A tyrosine on a strand of the transposase from Subtercola boreus marks the site where this antibody Fv is modelled, next to a loop rich in acidic residues. Every structure and every effect on binding here comes from computational prediction, not measurement.

Target sequence: MVGEPETLSAFELDLDNELITYDPKPKKARAWVRYGGRPMKVNVYVLAFTADAVRIRWVNREKNRQEAWVWRPAVENAPWVEL

Starting Fv: VH: QVQLQQSGSEMARPGASVKLPCKASGDLKTRRYIHWVKQRHGHGPEWIGNIHTRRDYTNYAEKFKNKVTLTVDRSSRTVYMHLSRLTSEDSAVYYCTRSRRQVYFKYWGQGTSLTVSS VL: DILMTQTPLSLPVSLGDQASISCRSSQNLLDLDLQNYVEWYLQRPGQSPKLLIYKVSNRESGVPDRFSGSGSGTDFTLKISRVEAEDLGIYYCFQSFFLPLTFGGGTKLEIK

Folding the sequences together gives this model.
Amino acid sequence: MVGEPETLSAFELDLDNELITYDPKPKKARAWVRYGGRPMKVNVYVLAFTADAVRIRWVNREKNRQEAWVWRPAVENAPWVEL
Amino acid sequence: QVQLQQSGSEMARPGASVKLPCKASGDLKTRRYIHWVKQRHGHGPEWIGNIHTRRDYTNYAEKFKNKVTLTVDRSSRTVYMHLSRLTSEDSAVYYCTRSRRQVYFKYWGQGTSLTVSS
Amino acid sequence: DILMTQTPLSLPVSLGDQASISCRSSQNLLDLDLQNYVEWYLQRPGQSPKLLIYKVSNRESGVPDRFSGSGSGTDFTLKISRVEAEDLGIYYCFQSFFLPLTFGGGTKLEIK
Repeated sequence: MVGEPETLSAFELDLDNELITYDPKPKKARAWVRYGGRPMKVNVYVLAFTADAVRIRWVNREKNRQEAWVWRPAVENAPWVEL
Repeated sequence: QVQLQQSGSEMARPGASVKLPCKASGDLKTRRYIHWVKQRHGHGPEWIGNIHTRRDYTNYAEKFKNKVTLTVDRSSRTVYMHLSRLTSEDSAVYYCTRSRRQVYFKYWGQGTSLTVSS
Repeated sequence: DILMTQTPLSLPVSLGDQASISCRSSQNLLDLDLQNYVEWYLQRPGQSPKLLIYKVSNRESGVPDRFSGSGSGTDFTLKISRVEAEDLGIYYCFQSFFLPLTFGGGTKLEIK
């Protein structure tokens, strides 16, 4: 079942006081994401960050591109797991 | 209205270290990023690095990583740029700047002119 | 590091002329939300740089409407529709998208 992933809001990101920085070479990682409260761990690219949050991109089982902002602790510096 | 206060000029000898202050007019809980920019006479500006004043999180351009250290004293609302092992190539104007709302250099200090001479 | 290449290096004008300054990045600066993080600064003699344009085309408060910015991807332009004496100085483009942050080499706007 395809749904929209949960993402941090503009209020949570505090973009009036925080800067977004993009990585010219996005790094591979694993991250916890949520769909309707249901957590799952996925292979991601880390695209951007603030001091406290990370923007990640992944591909779901239906091959659709997904993106979300998550808190940094949700991201693990671990190799991709084959799906 | 002055947002960032810097010293006007500093002098140092080769091999010494200096500590350049940048005092912010408001609290450090908002607009948390202070950047430093180097400009040698007759040259364009170069970004040195920044500090997140709430978390002390820093970023440095690679060429300055072993030359510069940024620190913050929250009680005085002052960011310091520490320059070590000075050479004549460190003679420049050093600006501190402050970000706001995704604009990196919204506010500029007036600059500190550093002269390194034997 | 992203190289920002400005042309021309010097731009002699008469007051009232149009002026156009080009800035080219060594990499595509278009972000994932289809926005570019390119800023333009003017540095008058003896002064710190001052912000004119942010996010390619947005004028900072108090900047006259004779200044306009445009561009996307790798190519960015600052235009001054009618140059006034207060516009003389050195113009820098700046990318705030990838660390390390980088400035262009500058364009000196000066009287013929």

That tyrosine is target Tyr22, and the loop carries target Asp14, Asp16 and Glu18. Numbering is sequential along each chain and follows no antibody scheme. Each round mutates the parent sequence, the best design so far, and is compared with it.

Problem. Heavy-chain Arg100, in CDR-H3, has no stable contact with the target. What does reversing its charge with p.Arg100Glu do?

Solution. The modelled interaction gets weaker. The glutamate finds no partner either, while heavy-chain Thr30 leaves target Asn17 and heavy-chain Tyr104 loses its hydrogen bond to the target Ile20 backbone. Negative charge may be unwelcome near such an acidic site.

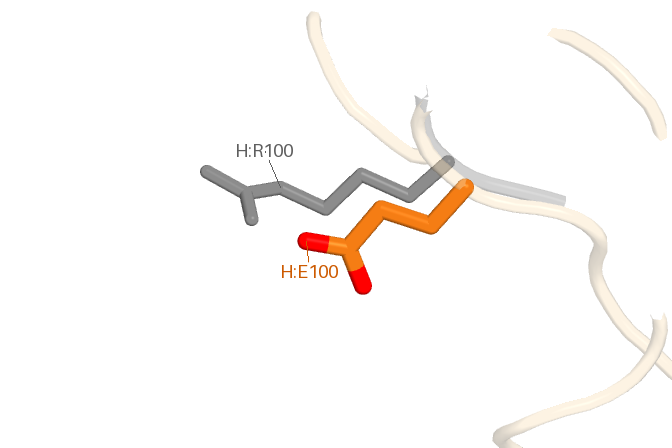
Heavy-chain p.Arg100Glu, old side chain gray and new one orange, with no target residue (blue in other close-ups) near enough to draw. Each close-up shows one of several predicted models, with close polar atoms joined by dashes; only those that persist from model to model count as bonds in the text.

Problem. Heavy-chain Tyr33, in CDR-H1, hydrogen-bonds to target Glu18 and rests against it and Leu19. Light-chain Leu32, in CDR-L1, touches target Tyr22 and Arg55. How does heavy-chain p.Tyr33Phe / light-chain p.Leu32Phe fare?

Solution. It scores below the parent sequence, and its placement is too uncertain to read contacts from. Losing the hydroxyl that bonds to target Glu18 is a plausible cause, though this round cannot separate the mutations.

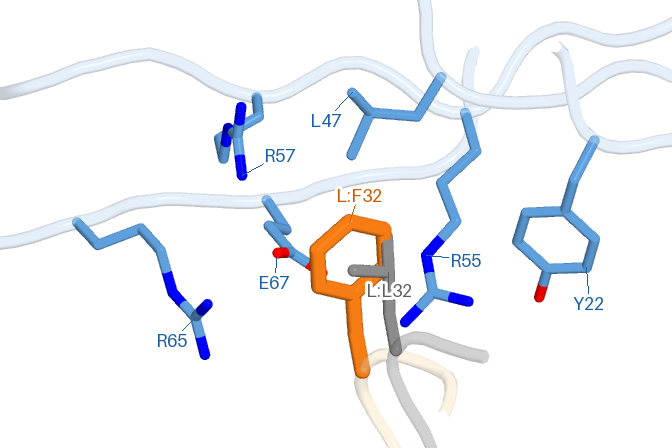
Light-chain p.Leu32Phe with target residues including Tyr22, Leu47 and Arg55.

Problem. In CDR-L3, light-chain Phe97 lies against target Tyr22, their backbones hydrogen-bonded, while light-chain Leu101 has no lasting contact. What follows from p.Phe97Leu / p.Leu101Arg?

Solution. A predicted gain, and both mutations enter the parent sequence. The new leucine keeps the hold on target Tyr22 and also touches Ile20. The arginine hydrogen-bonds to target Thr21 and the Ile20 backbone. Heavy-chain Tyr57 gains a bond to target Arg72, although some contacts with the acidic loop lapse. Arginine's reach and hydrogen-bond donors may help, but neither mutation is tested alone.

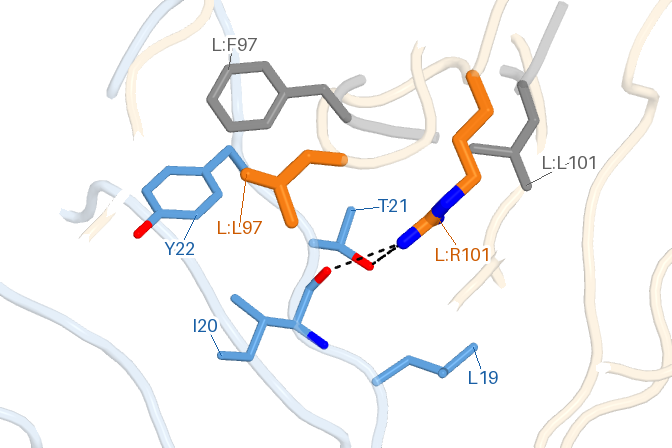
Light-chain p.Phe97Leu / p.Leu101Arg with target Leu19, Ile20, Thr21 and Tyr22.

Problem. Heavy-chain Arg31, in CDR-H1, now only grazes target Asn17, and light-chain Leu32 still meets target Tyr22 and Arg55. What about heavy-chain p.Arg31Asp / light-chain p.Leu32Phe?

Solution. Predicted affinity increases, and both are carried forward. The aspartate makes no regular contact. The phenylalanine nestles among target Tyr22, Leu47, Ala48 and Arg55, and its backbone hydrogen-bonds to Tyr22. Heavy-chain Tyr57 also engages target Thr50. The larger ring probably fills its patch better, which casts suspicion on heavy-chain p.Tyr33Phe in the second round, though the backgrounds differ.

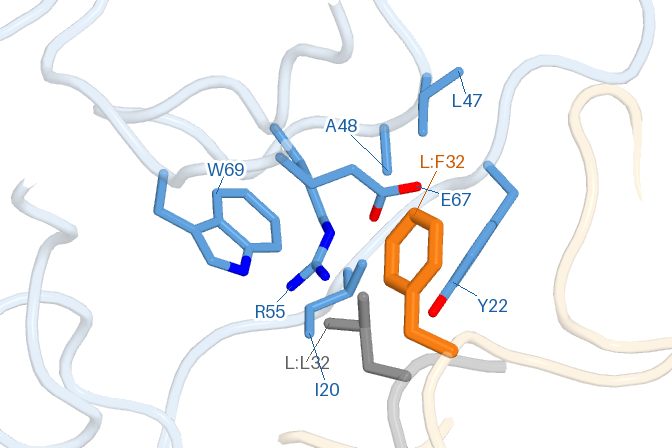
Light-chain p.Leu32Phe among target residues including Tyr22, Leu47, Ala48 and Arg55.

Problem. Heavy-chain Tyr57, in CDR-H2, covers target Thr50, Ala51 and Arg72, hydrogen-bonding to Arg72 and the Thr50 backbone. Light-chain Leu97 holds target Tyr22. Where does heavy-chain p.Tyr57Trp / light-chain p.Leu97Val score?

Solution. Far below the parent sequence. Tryptophan touches target Phe49, Thr50 and Ala51 but gives up Arg72 and the hydrogen bonds. Valine preserves leucine's contacts, yet light-chain Phe32 loses its bond to target Tyr22. The indole may be too bulky, or the branched valine may disturb its neighbours.

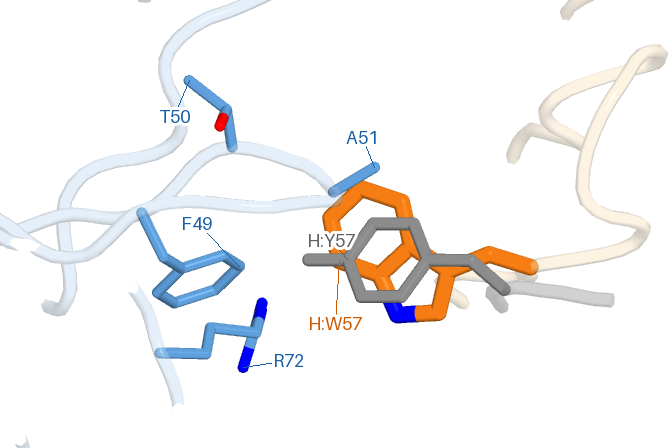
Heavy-chain p.Tyr57Trp with target Phe49, Thr50, Ala51 and Arg72.

Problem. Light-chain Asp31, in CDR-L1, and light-chain Leu97 both lean on target Tyr22, the leucine also pairing with its backbone. What comes of p.Asp31Phe / p.Leu97Trp?

Solution. The result is a large predicted loss, with no dependable model of the complex. Two big rings may overcrowd the space around target Tyr22.

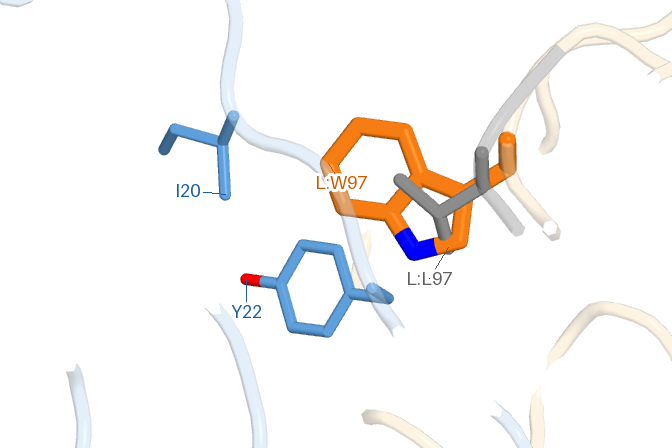
Light-chain p.Leu97Trp beside target Ile20 and Tyr22.

Problem. Light-chain Phe98, in CDR-L3, sits against target Tyr22 and Pro24. How does the interface respond to p.Phe98Arg?

Solution. Predicted affinity decreases sharply, and the Fv cannot be placed reliably. This mutation acts alone, so the likely explanation is that a flexible, charged side chain cannot replace a ring against tyrosine and proline.

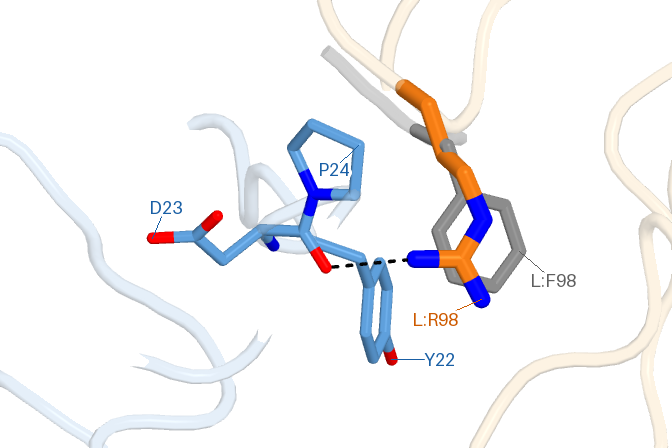
Light-chain p.Phe98Arg with target Tyr22, Asp23 and Pro24.

Problem. Heavy-chain Asn59, in CDR-H2, just brushes target Thr21 and Phe49. What is the effect of p.Asn59His?

Solution. The modelled interaction gets much weaker. Histidine settles against target Phe49, but heavy-chain Tyr57 lets go of target Thr50, and light-chain Asp31 of target Tyr22. Making room for the ring perhaps shifts the whole Fv.

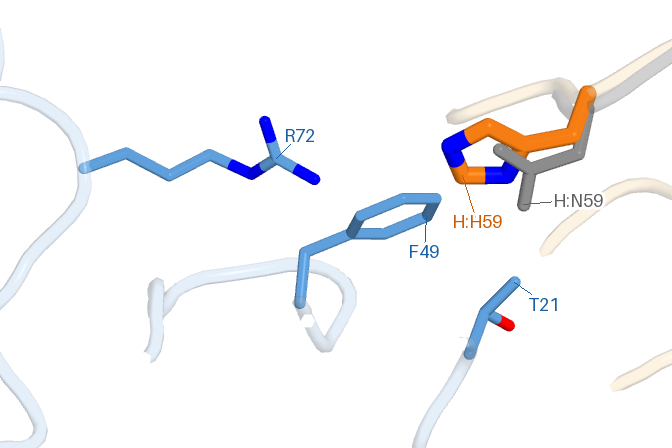
Heavy-chain p.Asn59His with target Thr21, Phe49 and Arg72.

Problem. Heavy-chain His35, in CDR-H1, makes marginal contact with target Leu19. Which way does p.His35Asp move the prediction?

Solution. It brings a large predicted loss. Aspartate has no steady partner, and although other heavy-chain residues gain contacts with target Glu18 and Leu19, heavy-chain Tyr57 loses its bonds to target Thr50 and Arg72. A carboxylate near a hydrophobic residue in an acidic loop is probably costly.

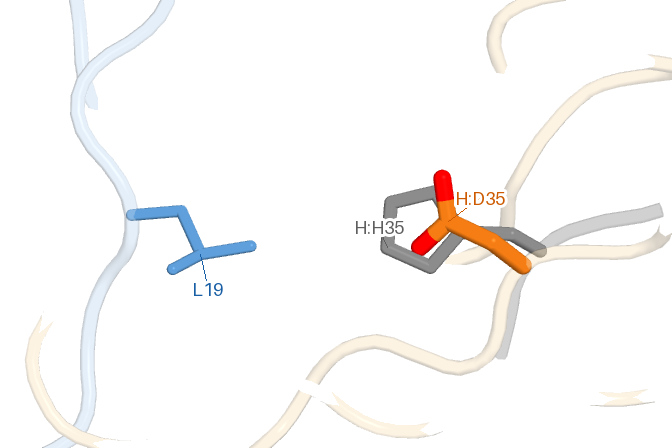
Heavy-chain p.His35Asp near target Leu19.

Problem. Heavy-chain Tyr57 still covers target Thr50, Ala51 and Arg72, with its hydrogen bonds intact. What happens when p.Tyr57Phe removes the hydroxyl?

Solution. The variant scores above the parent sequence and replaces it. The hydrogen bonds go, but the ring keeps its neighbours and adds target Phe49. Heavy-chain Asn59 and Arg55 close in on target Phe49 and Ala51, respectively. A snug fit seems to matter more here than the polar bonds.

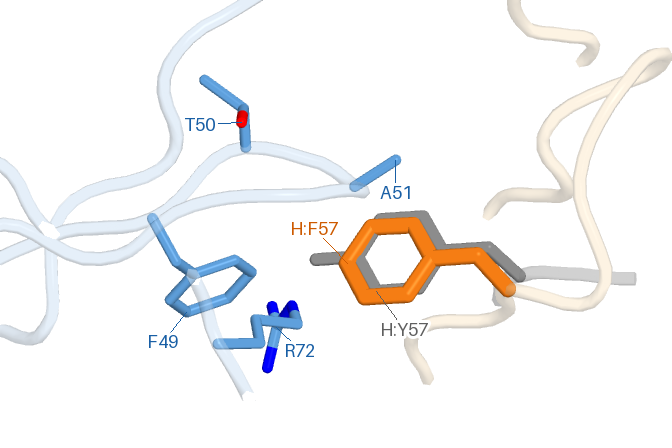
Heavy-chain p.Tyr57Phe with target Phe49, Thr50, Ala51 and Arg72.

Problem. Heavy-chain Tyr33 bonds to target Glu18 and touches Leu19, while light-chain Leu99, in CDR-L3, pairs backbones with target Tyr22. How does heavy-chain p.Tyr33Phe / light-chain p.Leu99Ile compare?

Solution. Predicted affinity decreases. Isoleucine retains the backbone bond and adds target Thr21, while phenylalanine stays on target Leu19 but cannot bond to Glu18. This hydroxyl probably matters, since both rounds with p.Tyr33Phe lose, although neither isolates it.

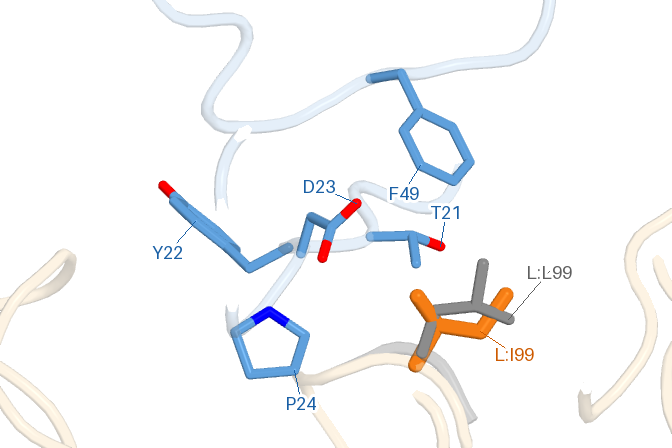
Light-chain p.Leu99Ile with target Thr21, Tyr22, Asp23, Pro24 and Phe49.

Problem. In CDR-H3, heavy-chain Ser99 skims target Leu19, and heavy-chain Arg100 skims target Asn17. What does p.Ser99Thr / p.Arg100Asn do?

Solution. It scores about level with the parent sequence, which stays. Neither new residue holds a contact, and heavy-chain Arg101 slips off target Asp16. Set beside the first round, this suggests heavy-chain position 100 accepts a neutral residue more readily than an acid.

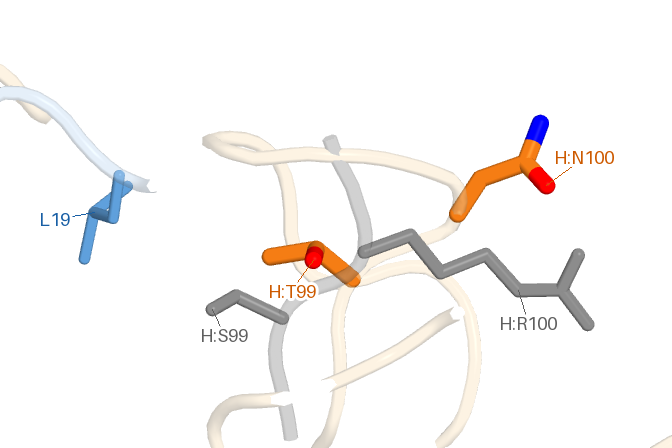
Heavy-chain p.Ser99Thr / p.Arg100Asn near target Leu19.

Problem. Heavy-chain Arg32, in CDR-H1, forms salt bridges with target Asp14 and Glu18 and lies against Asn17. Light-chain Tyr37, in CDR-L1, has no persistent contact. What results from heavy-chain p.Arg32Ser / light-chain p.Tyr37Gln?

Solution. A predicted loss. Neither replacement engages the target, and heavy-chain His52 parts from target Ala51. The missing salt bridges are the likeliest cause, though the tyrosine could have a supporting role.

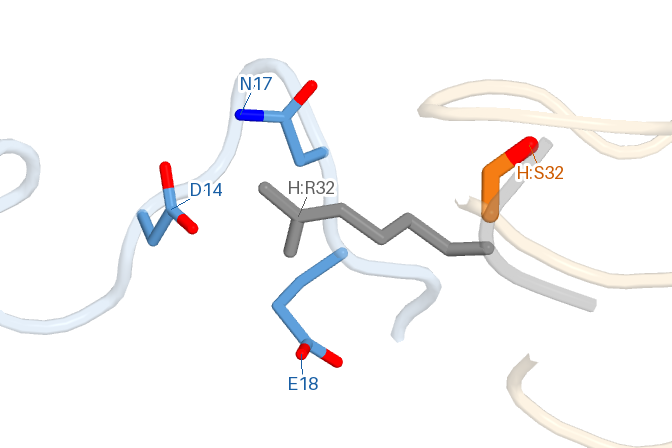
Heavy-chain p.Arg32Ser with target Asp14, Asn17 and Glu18.

Problem. Heavy-chain His52, in CDR-H2, hydrogen-bonds to target Glu18 and touches Ala51. How does p.His52Asn fare?

Solution. Predicted affinity is essentially unchanged, and the parent sequence keeps histidine. Asparagine preserves the bond to target Glu18 without touching Ala51, so donating a hydrogen bond appears to be the main job here.

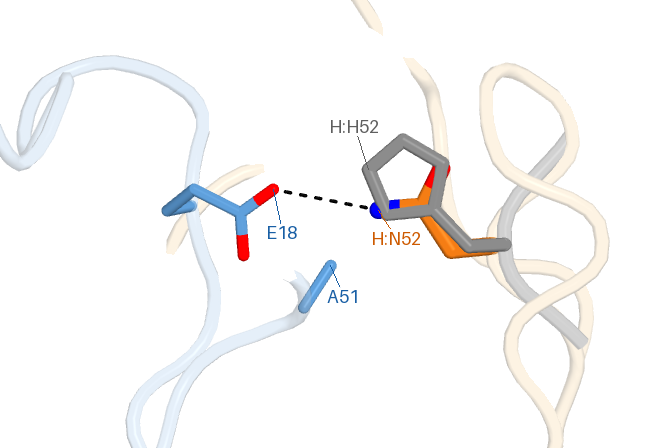
Heavy-chain p.His52Asn with target Glu18 and Ala51.

Problem. Heavy-chain Tyr33 engages target Glu18 and Leu19, and heavy-chain Asn50, in CDR-H2, lightly touches that leucine. What should we expect from p.Tyr33Arg / p.Asn50Ile?

Solution. The modelled interaction gets far weaker, and no trustworthy arrangement emerges. Arginine could in principle pair with glutamate, but it may fit poorly in the ring's place, or the isoleucine may be at fault.

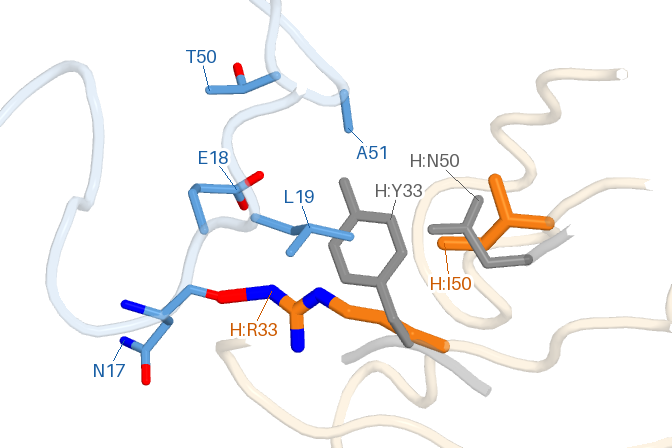
Heavy-chain p.Tyr33Arg / p.Asn50Ile with target Asn17, Glu18, Leu19, Thr50 and Ala51.

Problem. With heavy-chain Asn50 at the edge of target Leu19 and light-chain Asp31 against target Tyr22, how does heavy-chain p.Asn50Lys / light-chain p.Asp31Asn score?

Solution. It falls far below the parent sequence, leaving the contacts uncertain. Lysine may be hard to bury beside target Leu19. Both positions also figure in earlier large losses, always with another mutation, so blame cannot be assigned.

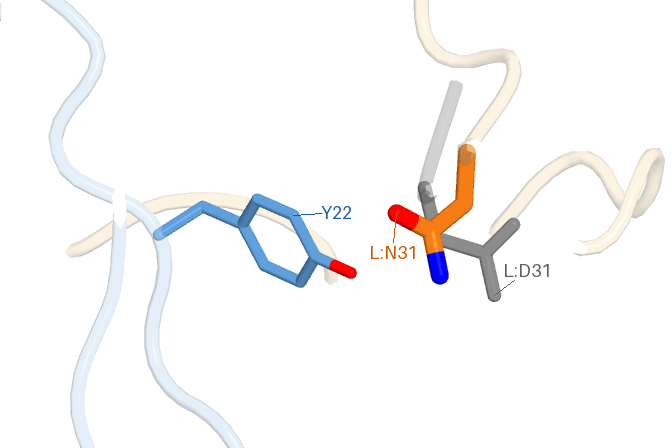
Light-chain p.Asp31Asn beside target Tyr22, with the variant superimposed on the pose of the parent sequence.

Problem. Heavy-chain Phe57 spans target Phe49, Thr50, Ala51 and Arg72, and heavy-chain Val103, in CDR-H3, rests on target Leu19. What does p.Phe57Ile / p.Val103Ile bring?

Solution. Predicted affinity decreases. Heavy-chain Ile57 reaches only target Ala51, and heavy-chain Ile103 has no firm contact. Heavy-chain Arg55 also leaves target Ala51, and light-chain Phe32 leaves target Leu47. Isoleucine probably cannot cover the surface that a flat ring does, though either mutation could contribute.

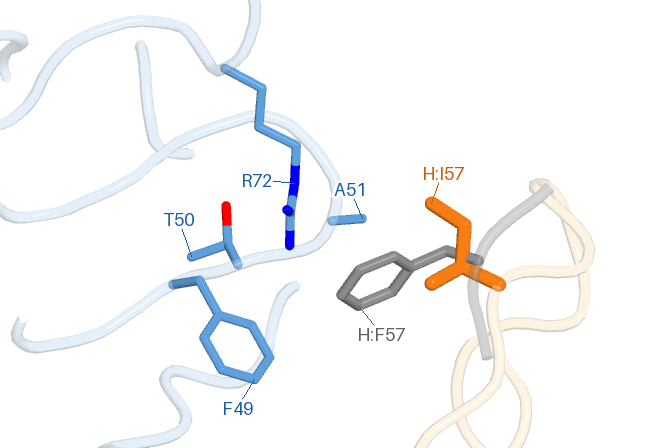
Heavy-chain p.Phe57Ile with target Phe49, Thr50, Ala51 and Arg72.

The best design is the parent sequence established in the tenth round, carrying heavy-chain p.Arg31Asp / p.Tyr57Phe and light-chain p.Leu32Phe / p.Phe97Leu / p.Leu101Arg. It scores far above the starting Fv, and its interface is predicted with moderate confidence.

Final Fv: VH: QVQLQQSGSEMARPGASVKLPCKASGDLKTDRYIHWVKQRHGHGPEWIGNIHTRRDFTNYAEKFKNKVTLTVDRSSRTVYMHLSRLTSEDSAVYYCTRSRRQVYFKYWGQGTSLTVSS VL: DILMTQTPLSLPVSLGDQASISCRSSQNLLDFDLQNYVEWYLQRPGQSPKLLIYKVSNRESGVPDRFSGSGSGTDFTLKISRVEAEDLGIYYCFQSLFLPRTFGGGTKLEIK

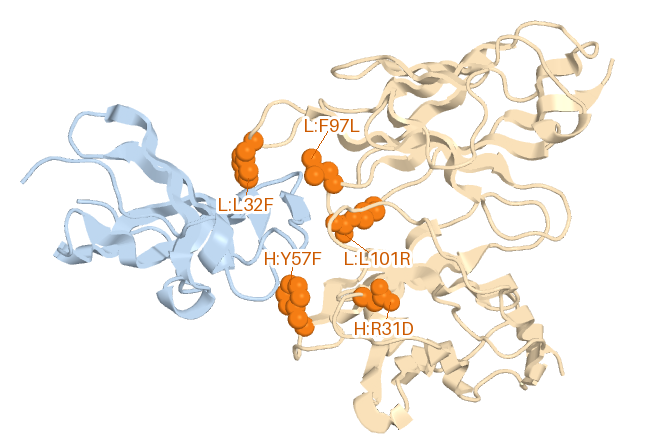
The whole final complex, target pale blue and binder pale orange, with side chains that differ from the start as orange spheres.

Around target Tyr22, the predictions favor hydrophobic packing supported by backbone hydrogen bonds. That means phenylalanines at light-chain positions 32 and 98, leucines at 97 and 99 pairing with the target backbone, and light-chain Arg101 bonding to target Thr21. Over target Phe49, Thr50, Ala51 and Arg72, they favor a plain phenyl ring at heavy-chain position 57, the only gain traced to a single mutation.

At the acidic loop they favor positive charge and hydrogen-bond donors: heavy-chain Arg32 for target Asp14 and Glu18, with heavy-chain Tyr33 and either His52 or Asn52 bonding to that same glutamate. Nearby, heavy-chain Arg55 pairs with target Asp52.

The predictions argue against acids at heavy-chain positions 35 and 100, histidine at heavy-chain 59 and arginine at light-chain 98. On the less certain evidence of paired mutations, they also discourage tryptophan or isoleucine at heavy-chain 57, tryptophan or valine at light-chain 97, and replacing heavy-chain Asn50 or light-chain Asp31.